The starting design is a 73-residue, three-helix minibinder set against an ASCH domain-containing protein from a Clostridiaceae bacterium. All structures and binding changes here are computed, not measured.

Target sequence: MIFDIKRWKQWRKSKPSEKETSKVYNSLKENPVLLSRLNGRQVKYVSLRKGMESSETIIGKDGVINVIDDTEIVILCNTKVVFRHRLDRLKADELMSLAGVNLRYKDEVTGEDMTVIAYYKYYRQ

Starting binder sequence: GEPSDEDILEEAQKRERKFLLKFLKNLRKQIRELAGELSREDLERMKDDILAMLGLSKRDRAIVEAFFREVMQ

Computed backbone of the complex, before any changes:
């Protein structure tokens, strides 16, 4: 991943200030390129990090990512659903190494910020 | 034997931290090249935007916070 300060400054100048607060427009539903990359992708392990905790726990191994009807993402590990979430309330960013993807959401029951990390089985370094 | 869950996660975290450090090394170069063109407000906003973009653990977030404190001195 490459961050370019000059491009960042241009992006900042073009961004209306009112839009800084408004919407979940960085949701995974609004990113068809990333959705296409994720759908059908094999993962070697899936982990969970709660809130601001430093530690992760493995919640699944040897799984696959499925995107269903452009509305949900589901991760299956050995026939078990280890993660399921609607796309329009899910924020996704690939890891800096490109070895996986962060999936971030707010838990609907507890209100806690949650991060699920799916580590790809096959990837470029 | 097979690696434990803790070993798996530790290796993944080491890999991601290596990439974070490379990212910050490059960012430091760019900040130095643009010295005098970046206000303290620019650097604060840049820090906030980077933290929002990367989704880091608490430990790795602290690395970014420390980096920006050093740069803004």
């Amino acid at each position: 991943m490459i961050f370019d300060i000059k491009r960042w400054k241009q992006w900042r100048k073009s961004k209306p200030s009112e839009k800084e607060t408004s919407k979940v427009y960085n949701s995974l539903k609004e990113n068809p390129v990333l959705l296409s990359r994720l759908n059908g992708r094999q993962v070697k392990y899936v982990s969970l990090r709660k809130g601001m905790e430093s530690s992760e726990t493995i919640i699944g191994k040897d799984g696959v990512i499925n995107v269903i009807d452009d509305t949900e993402i589901v991760i299956l590990c050995n026939t078990k659903v280890v993660f399921r979430h609607r796309l329009d309330r899910l924020k996704a960013d690939e890891l800096m190494s490109l070895a996986g993807v962060n999936l971030r959401y707010k838990d609907e029951v507890t209100g806690e910020d949650m991060t699920v990390i799916a580590y790809y089985k096959y990837y470029r370094q | 034997g097979e690696p434990s869950d803790e070993d798996i996660l530790e290796e993944a975290q080491k890999r991601e931290r290596k990439f974070l450090l490379k990212f910050l090394k490059n960012l430091r170069k760019q900040i130095r090249e643009l010295a005098g063109e970046l206000s303290r407000e620019d650097l604060e906003r840049m820090k906030d935007d980077i933290l929002a973009m990367l989704g880091l653990s608490k430990r790795d977030r602290a690395i970014v916070e420390a980096f920006f404190r050093e740069v803004m001195q």

The binder's first helix runs from the target's Tyr45, Ile58 and Lys61, past its Met96 loop, to its Phe3 and Ile5. The second helix meets the target's Phe3, Trp8 and Arg12, and the following loop and third helix reach its Arg49 and Met52. Each round makes substitutions in the reference, the best binder so far.

## Round 1: position 23

Would serine in place of Phe23 be worth keeping? Not especially; predicted binding barely changes. The binder's phenylalanine lies against the target's Phe3 and Met96, while serine reaches only Phe3. New contacts elsewhere, including some with the target's Ile2, may offset the loss. The reference stays.

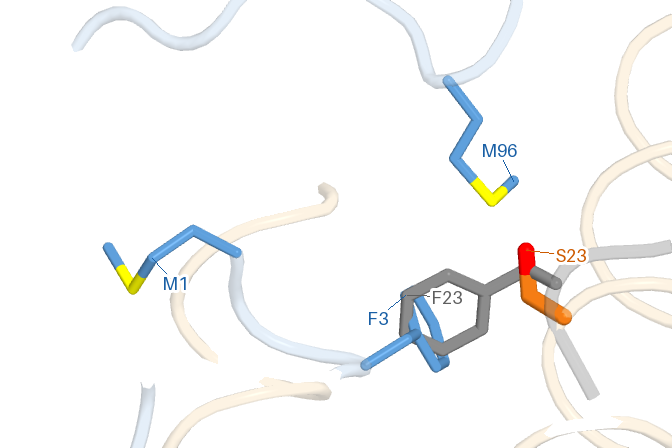
Serine in place of Phe23 near the target's Met1, Phe3 and Met96, with the old side chain gray, the new one orange and target residues blue. Dashes in these pictures mark polar contacts in a single prediction; the text counts only contacts that most of the models share.

## Round 2: positions 13, 37 and 58

Would aspartate in place of Gln13, serine in place of Glu37 and glutamate in place of Lys58 be a gain or a loss? Neither, by prediction, so none is kept. Binder position 13 gives up only a marginal contact, and 58 moves from the target's Met52 to Ser54. Position 37 still bonds to the target's Lys9 through its backbone, which any of these side chains could plausibly allow.

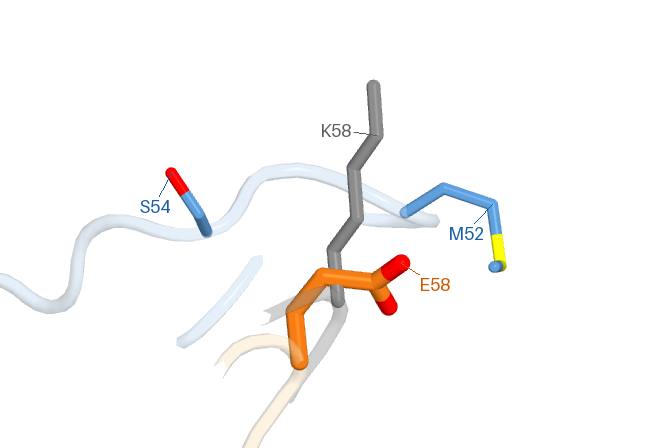
Glutamate in place of Lys58, with the target's Met52 and Ser54.

## Round 3: position 12

What is the verdict on tyrosine in place of Ala12: tighter, looser or the same? Tighter, the model predicts. Alanine, in the first helix, touches only the target's Tyr119. Tyrosine also reaches the target's Tyr45, Ala99 and Tyr123 and hydrogen-bonds to the backbone of its Tyr120. The ring probably fills an aromatic patch that a methyl group leaves mostly bare. This design becomes the reference.

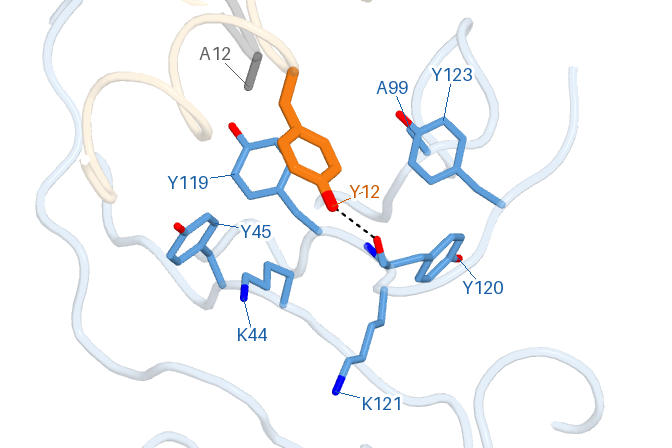
Tyrosine in place of Ala12, with the target's Tyr45, Ala99, Tyr119, Tyr120 and Tyr123.

## Round 4: position 57

How would tyrosine in place of Ser57 change the binder's engagement with the target? It is predicted to weaken it, and is dropped. This loop position keeps its contact with the target's Arg49 and adds a hydrogen bond to Glu56, while the binder's distant Asp5 leaves the target's Tyr45. The contacts give no clear cause, though the ring may be too bulky here.

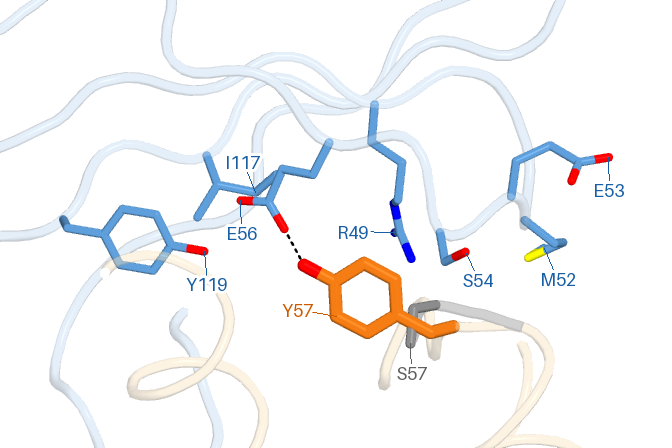
Tyrosine in place of Ser57, with the target's Arg49, Ser54 and Glu56.

## Round 5: positions 9, 20 and 45

True or false: serine in place of Leu9, with tyrosine in place of both Leu20 and Arg45, makes a weaker binder? True, far weaker in the model, and all are discarded. In the reference, Leu9 touches the target's Ile58 and Tyr119, Leu20 its Met96, and Arg45 its Trp8 and Arg12. The variant cannot be placed reliably on the target, so there are no new contacts to show which substitution matters.

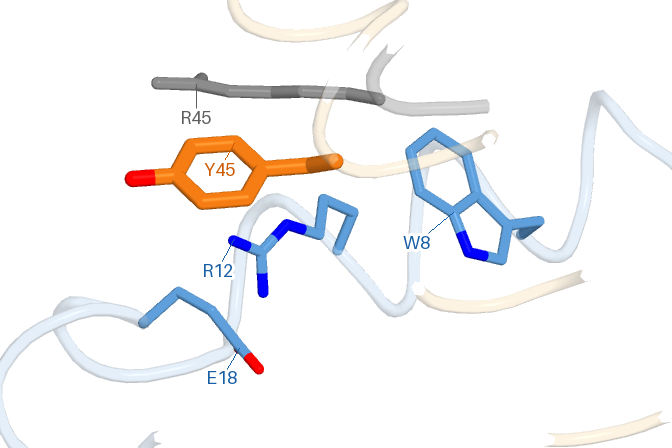
Tyrosine in place of Arg45, with the target's Trp8, Arg12 and Glu18.

## Round 6: positions 5, 19 and 49

Is it worth trying glutamate in place of Asp5, isoleucine in place of Phe19 and serine in place of Asp49? Probably not; predicted binding falls sharply, and the reference stands. Glu5 keeps a salt bridge to the target's Lys61 but leaves Tyr45, and Ile19 still meets the target's Met96 and Ser97. Ser49 retains a hydrogen bond to the target's Trp8 but cannot pair charges with Arg12. That loss may contribute, as may fewer contacts at the binder's Tyr12.

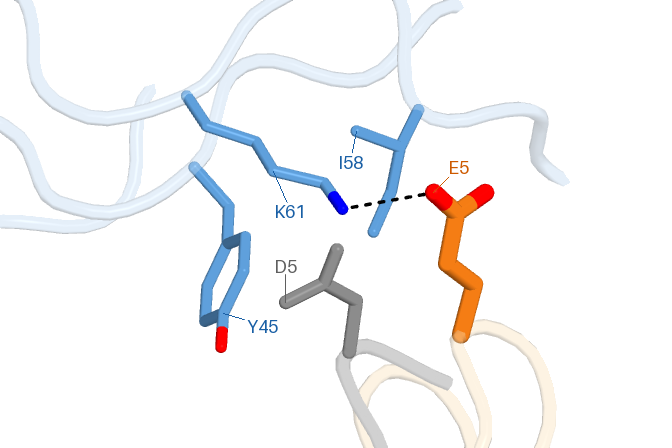
Glutamate in place of Asp5, with the target's Tyr45, Ile58 and Lys61.

## Round 7: positions 9, 13 and 16

Would methionine in place of Leu9, lysine in place of Gln13 and methionine in place of Glu16 be worth adopting? No, predicted binding declines steeply, and the model finds no trustworthy arrangement of the complex. In the reference, Leu9 rests against the target's Ile58, Gln13 bonds to its Glu56, and Glu16 bonds to its Ser97 side chain and the backbone of Met96 and Ser97. Methionine is a poor stand-in for that carboxylate, making position 16 a suspect, though it is not tested alone.

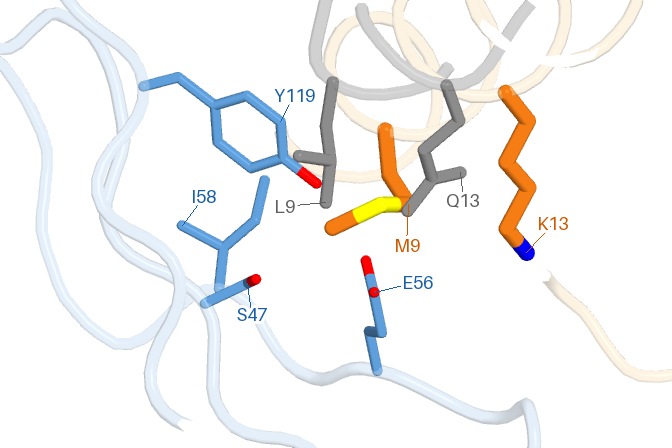
Methionine in place of Leu9 and lysine in place of Gln13, with the target's Glu56, Ile58 and Tyr119.

## Round 8: position 5

Would tryptophan in place of Asp5 be a gain or a loss? A predicted loss, so aspartate stays. Aspartate hydrogen-bonds to the target's Tyr45 and forms a salt bridge with Lys61, whereas tryptophan simply leans on Ile58 and Lys61. The binder's Tyr12 also loses its hold on the target's Ala99, Tyr120 and Tyr123, suggesting that the large ring shifts this end of the helix.

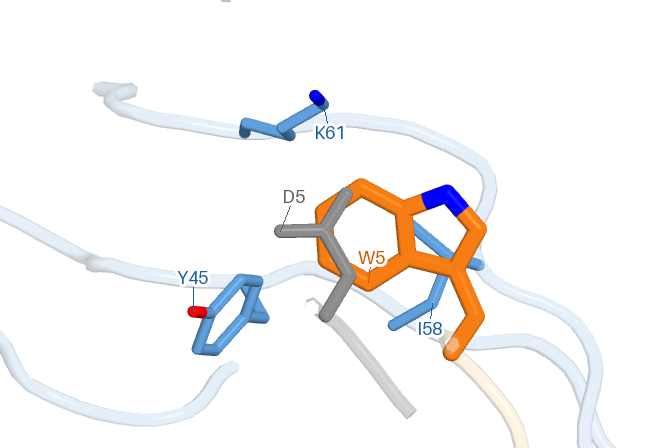
Tryptophan in place of Asp5, with the target's Tyr45, Ile58 and Lys61.

## Round 9: positions 37, 42 and 54

Tighter, looser or the same with methionine in place of Glu37, leucine in place of Asp42 and glutamate in place of Leu54? Much looser, by prediction, and none is kept. Binder positions 37 and 42 lose their hydrogen bond and salt bridge to the target's Lys9, with Leu42 touching Trp8 instead. Glu54 leaves the target's Met1 and puts a charge beside its nonpolar Met96. Either effect could be costly.

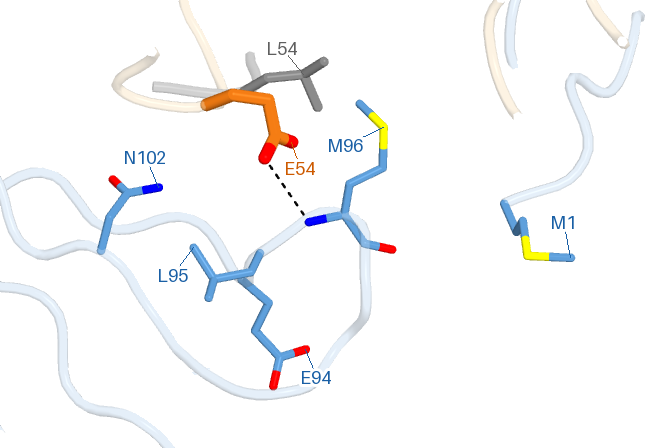
Glutamate in place of Leu54, with the target's Met1, Met96 and Asn102.

## Round 10: positions 45, 54 and 57

How would asparagine in place of both Arg45 and Ser57, with phenylalanine in place of Leu54, change engagement? It strengthens in the model, and all three enter the reference. Asn45 still meets the target's Trp8 and Arg12, without setting one positive charge beside another. Phe54 offers a broader nonpolar face to the target's Met1 and Met96, though its backbone bond to Asn102 goes. Asn57 touches the target's Ser54 as well as Arg49. Each could help, but their shares cannot be separated.

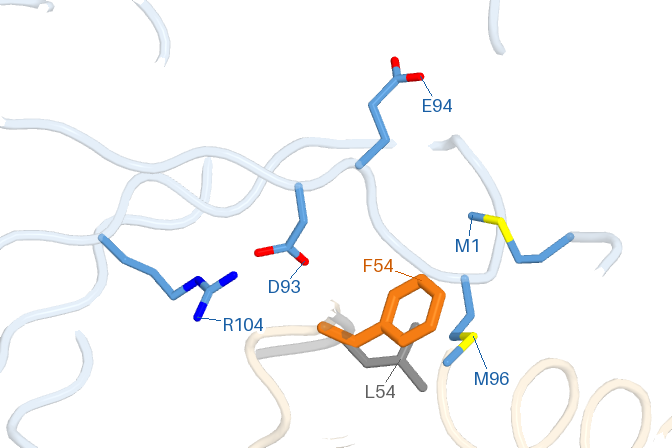
Phenylalanine in place of Leu54, with the target's Met1, Met96 and Arg104.

## Round 11: position 59

True or false: phenylalanine in place of Arg59 weakens binding? True, says the prediction, so arginine remains. In the third helix, arginine only grazes the target's Ser54. Phenylalanine sits against it, but the binder's Gln13 loses its bond to that serine's backbone. A nonpolar ring may be a poor match for this polar edge.

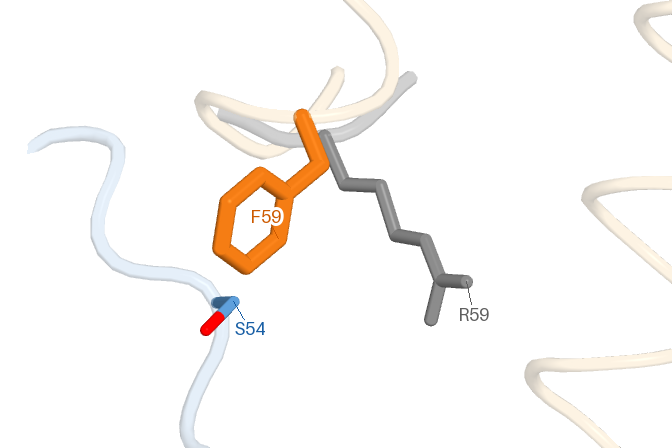
Phenylalanine in place of Arg59, with the target's Ser54.

## Round 12: positions 42, 46 and 59

What about asparagine in place of Asp42, isoleucine in place of Met46 and leucine in place of Arg59: worth it? Probably not; a large drop in binding is predicted, and the reference holds. Asn42 forfeits the salt bridge to the target's Lys9. Ile46 keeps methionine's partners, the target's Phe3, Ile5 and Trp8, and Leu59 remains at the fringe of its Ser54. The missing charge pair is a plausible cause, but is not isolated.

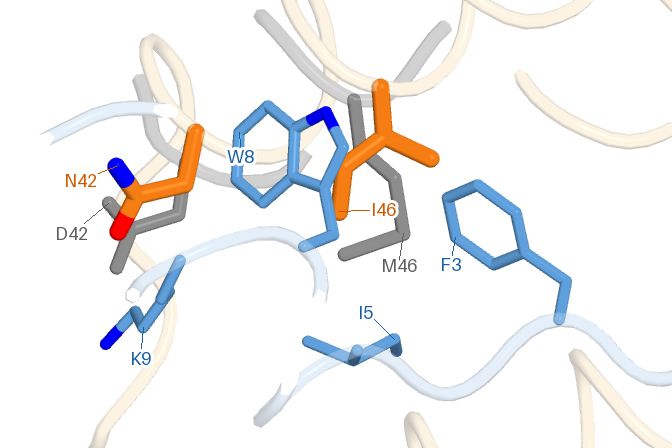
Isoleucine in place of Met46 and asparagine in place of Asp42, with the target's Phe3, Ile5, Trp8 and Lys9.

## Round 13: positions 19, 26 and 57

Would tyrosine in place of Phe19, aspartate in place of Asn26 and glutamate in place of Asn57 be worth keeping? Not especially; computed binding hardly moves, so the reference is unchanged. Tyr19 preserves an aromatic ring against the target's Met96 and Ser97. Asp26 picks up the target's Met1 as the binder's Phe23 loses it, and Glu57 adds a hydrogen bond to the target's Ser54 without evident benefit.

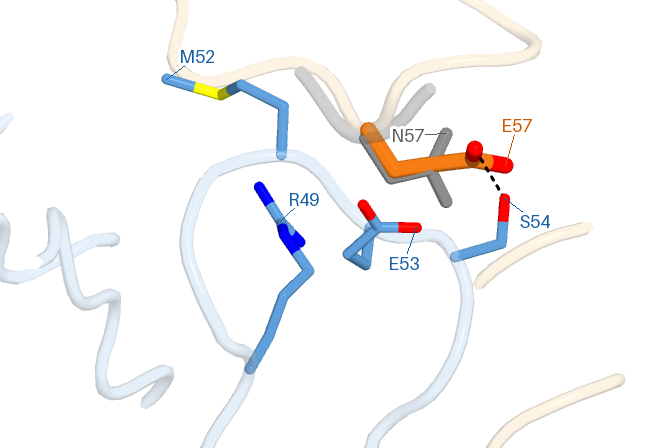
Glutamate in place of Asn57, with the target's Arg49 and Ser54.

## Round 14: positions 12, 19 and 57

Would tryptophan in place of Tyr12, tyrosine in place of Phe19 and glutamine in place of Asn57 be a gain or a loss? A large predicted loss, and the set is dropped. Trp12 keeps the target's Tyr119 but trades Tyr45 for Ala99 and Tyr123. Gln57 turns from the target's Ser54 to Glu56, and the binder's nearby Gly55 loses backbone bonds to the target's Asp93 and Asn102. Tyr19 keeps its contacts and was tolerated in round 13, so suspicion falls on the other two.

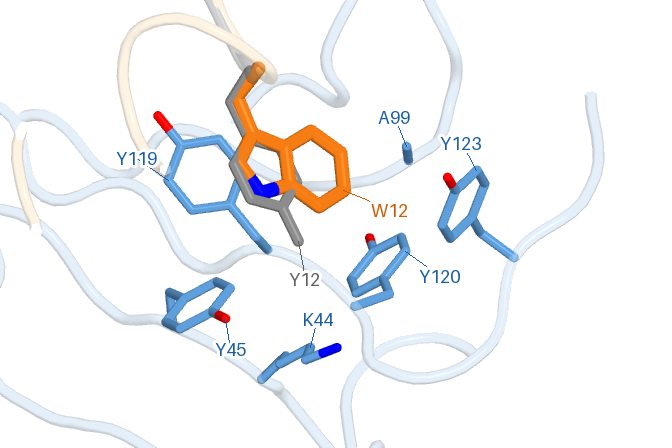
Tryptophan in place of Tyr12, with the target's Tyr45, Ala99, Tyr119 and Tyr123.

## Round 15: positions 34, 46 and 53

What is the verdict on phenylalanine in place of both Leu34 and Met53, with leucine in place of Met46? Far looser binding is predicted, and none is carried forward. Binder positions 34 and 46 both lose the target's Ile5. Position 53 abandons the target's Phe3 and a backbone bond to Arg104, meeting Trp11 instead. The new side chains are still hydrophobic, so the trouble is probably their shape.

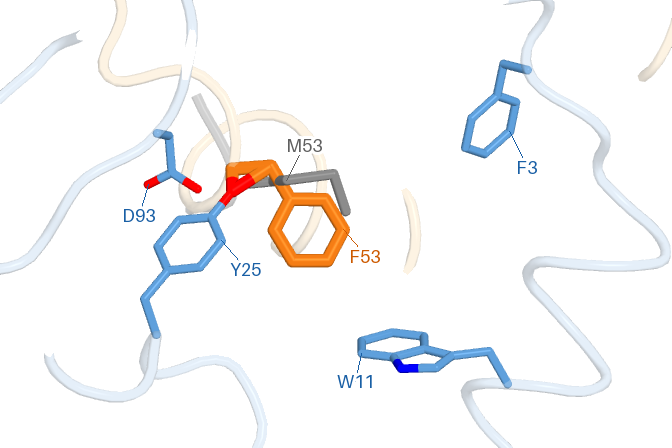
Phenylalanine in place of Met53, with the target's Phe3 and Trp11.

## Round 16: position 9

How would isoleucine in place of Leu9 change engagement? The model leaves it about the same, so leucine stays. Isoleucine keeps the target's Glu56 and Ile58 but loses Thr57, while the binder's Ile8 also reaches Ile58. A similarly sized aliphatic group seems to serve equally well.

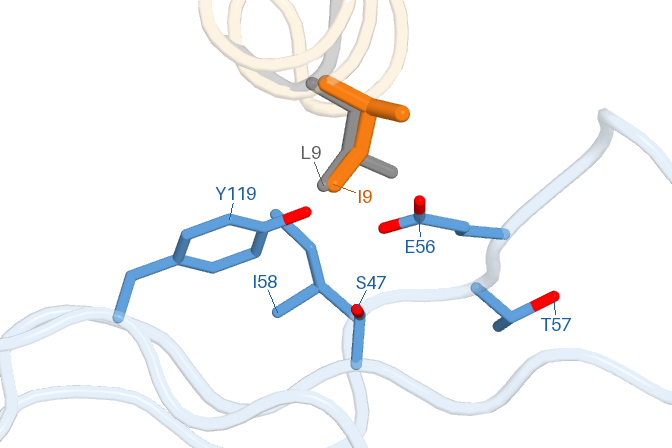
Isoleucine in place of Leu9, with the target's Glu56, Thr57 and Ile58.

## Round 17: positions 9, 45 and 50

True or false: asparagine in place of Leu9, glutamate in place of Asn45 and leucine in place of Ile50 make a weaker binder? True in the model, and they are set aside. Asn9 bonds to the backbone of the target's Glu56, Glu45 gains a salt bridge to its Arg12, and Leu50 keeps its Phe3. The new bonds may not repay placing a polar group against the target's Ile58, or the binder's Glu16 losing its bond to the target's Met96 backbone.

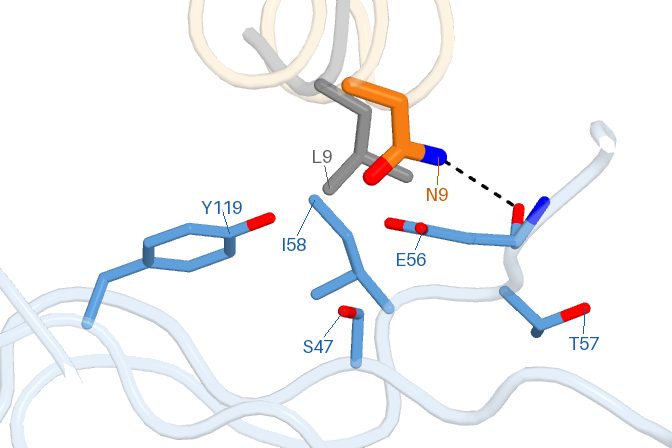
Asparagine in place of Leu9, with the target's Glu56, Thr57 and Ile58.

## Round 18: position 5

Is glutamine in place of Asp5 worth it? Not for binding; no real change is expected, and the reference stays. Glutamine gives up the salt bridge to the target's Lys61, but remains against Ile58 and bonds to its backbone. The charge thus appears dispensable when another polar contact replaces it.

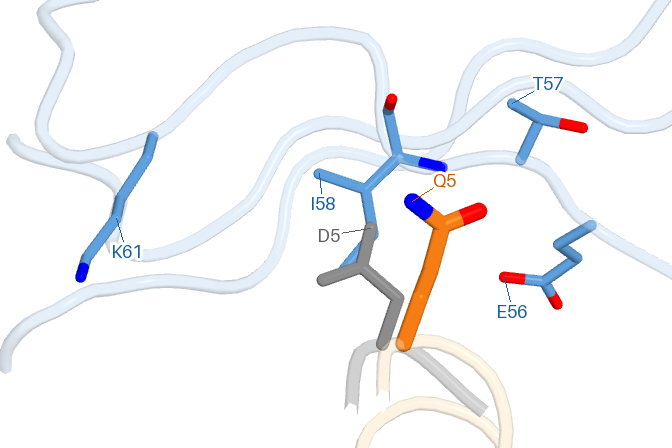
Glutamine in place of Asp5, with the target's Ile58 and Lys61.

## The resulting design and its target

The best design is that of round 10, carrying Tyr12, Asn45, Phe54 and Asn57. Its interface is modelled with confidence, and its predicted binding is far better than the starting design's.

Final binder sequence: GEPSDEDILEEYQKRERKFLLKFLKNLRKQIRELAGELSREDLENMKDDILAMFGLNKRDRAIVEAFFREVMQ

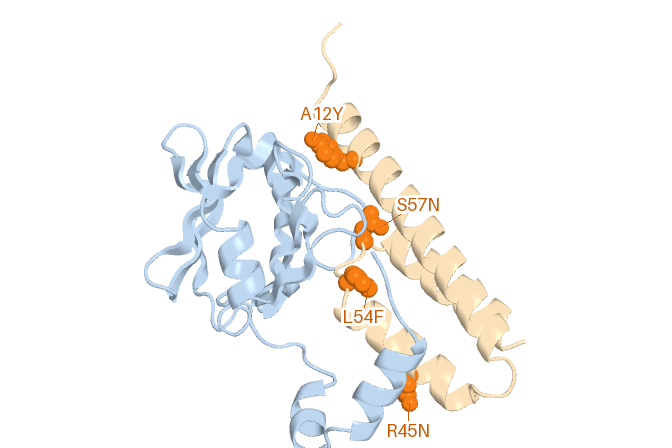
The whole final complex, with the target pale blue, the binder pale orange and side chains that differ from the start as orange spheres.

What does this target want from a binder? The predictions favor tyrosine at binder position 12, against the target's Tyr45 and Tyr119, the only gain traced to a single substitution. They also favor leucine or isoleucine at 9, beside the target's Ile58, and a modest polar side chain at 5. The combination of Asn45 beside the target's Arg12, Phe54 against its methionines and Asn57 in the loop is best kept together.

On evidence from combined substitutions, the predictions favor retaining the binder's Leu34, Met46 and Met53 around the target's Phe3 and Ile5. The same goes for the acids Glu16, Asp42 and Asp49, which face the target's Ser97 loop, Lys9 and Arg12 respectively. They argue against tryptophan at binder position 5, tyrosine at 57 and phenylalanine at 59, and less firmly against tryptophan at 12 or a charge at 54. An added hydrogen bond or salt bridge does not by itself assure better predicted binding.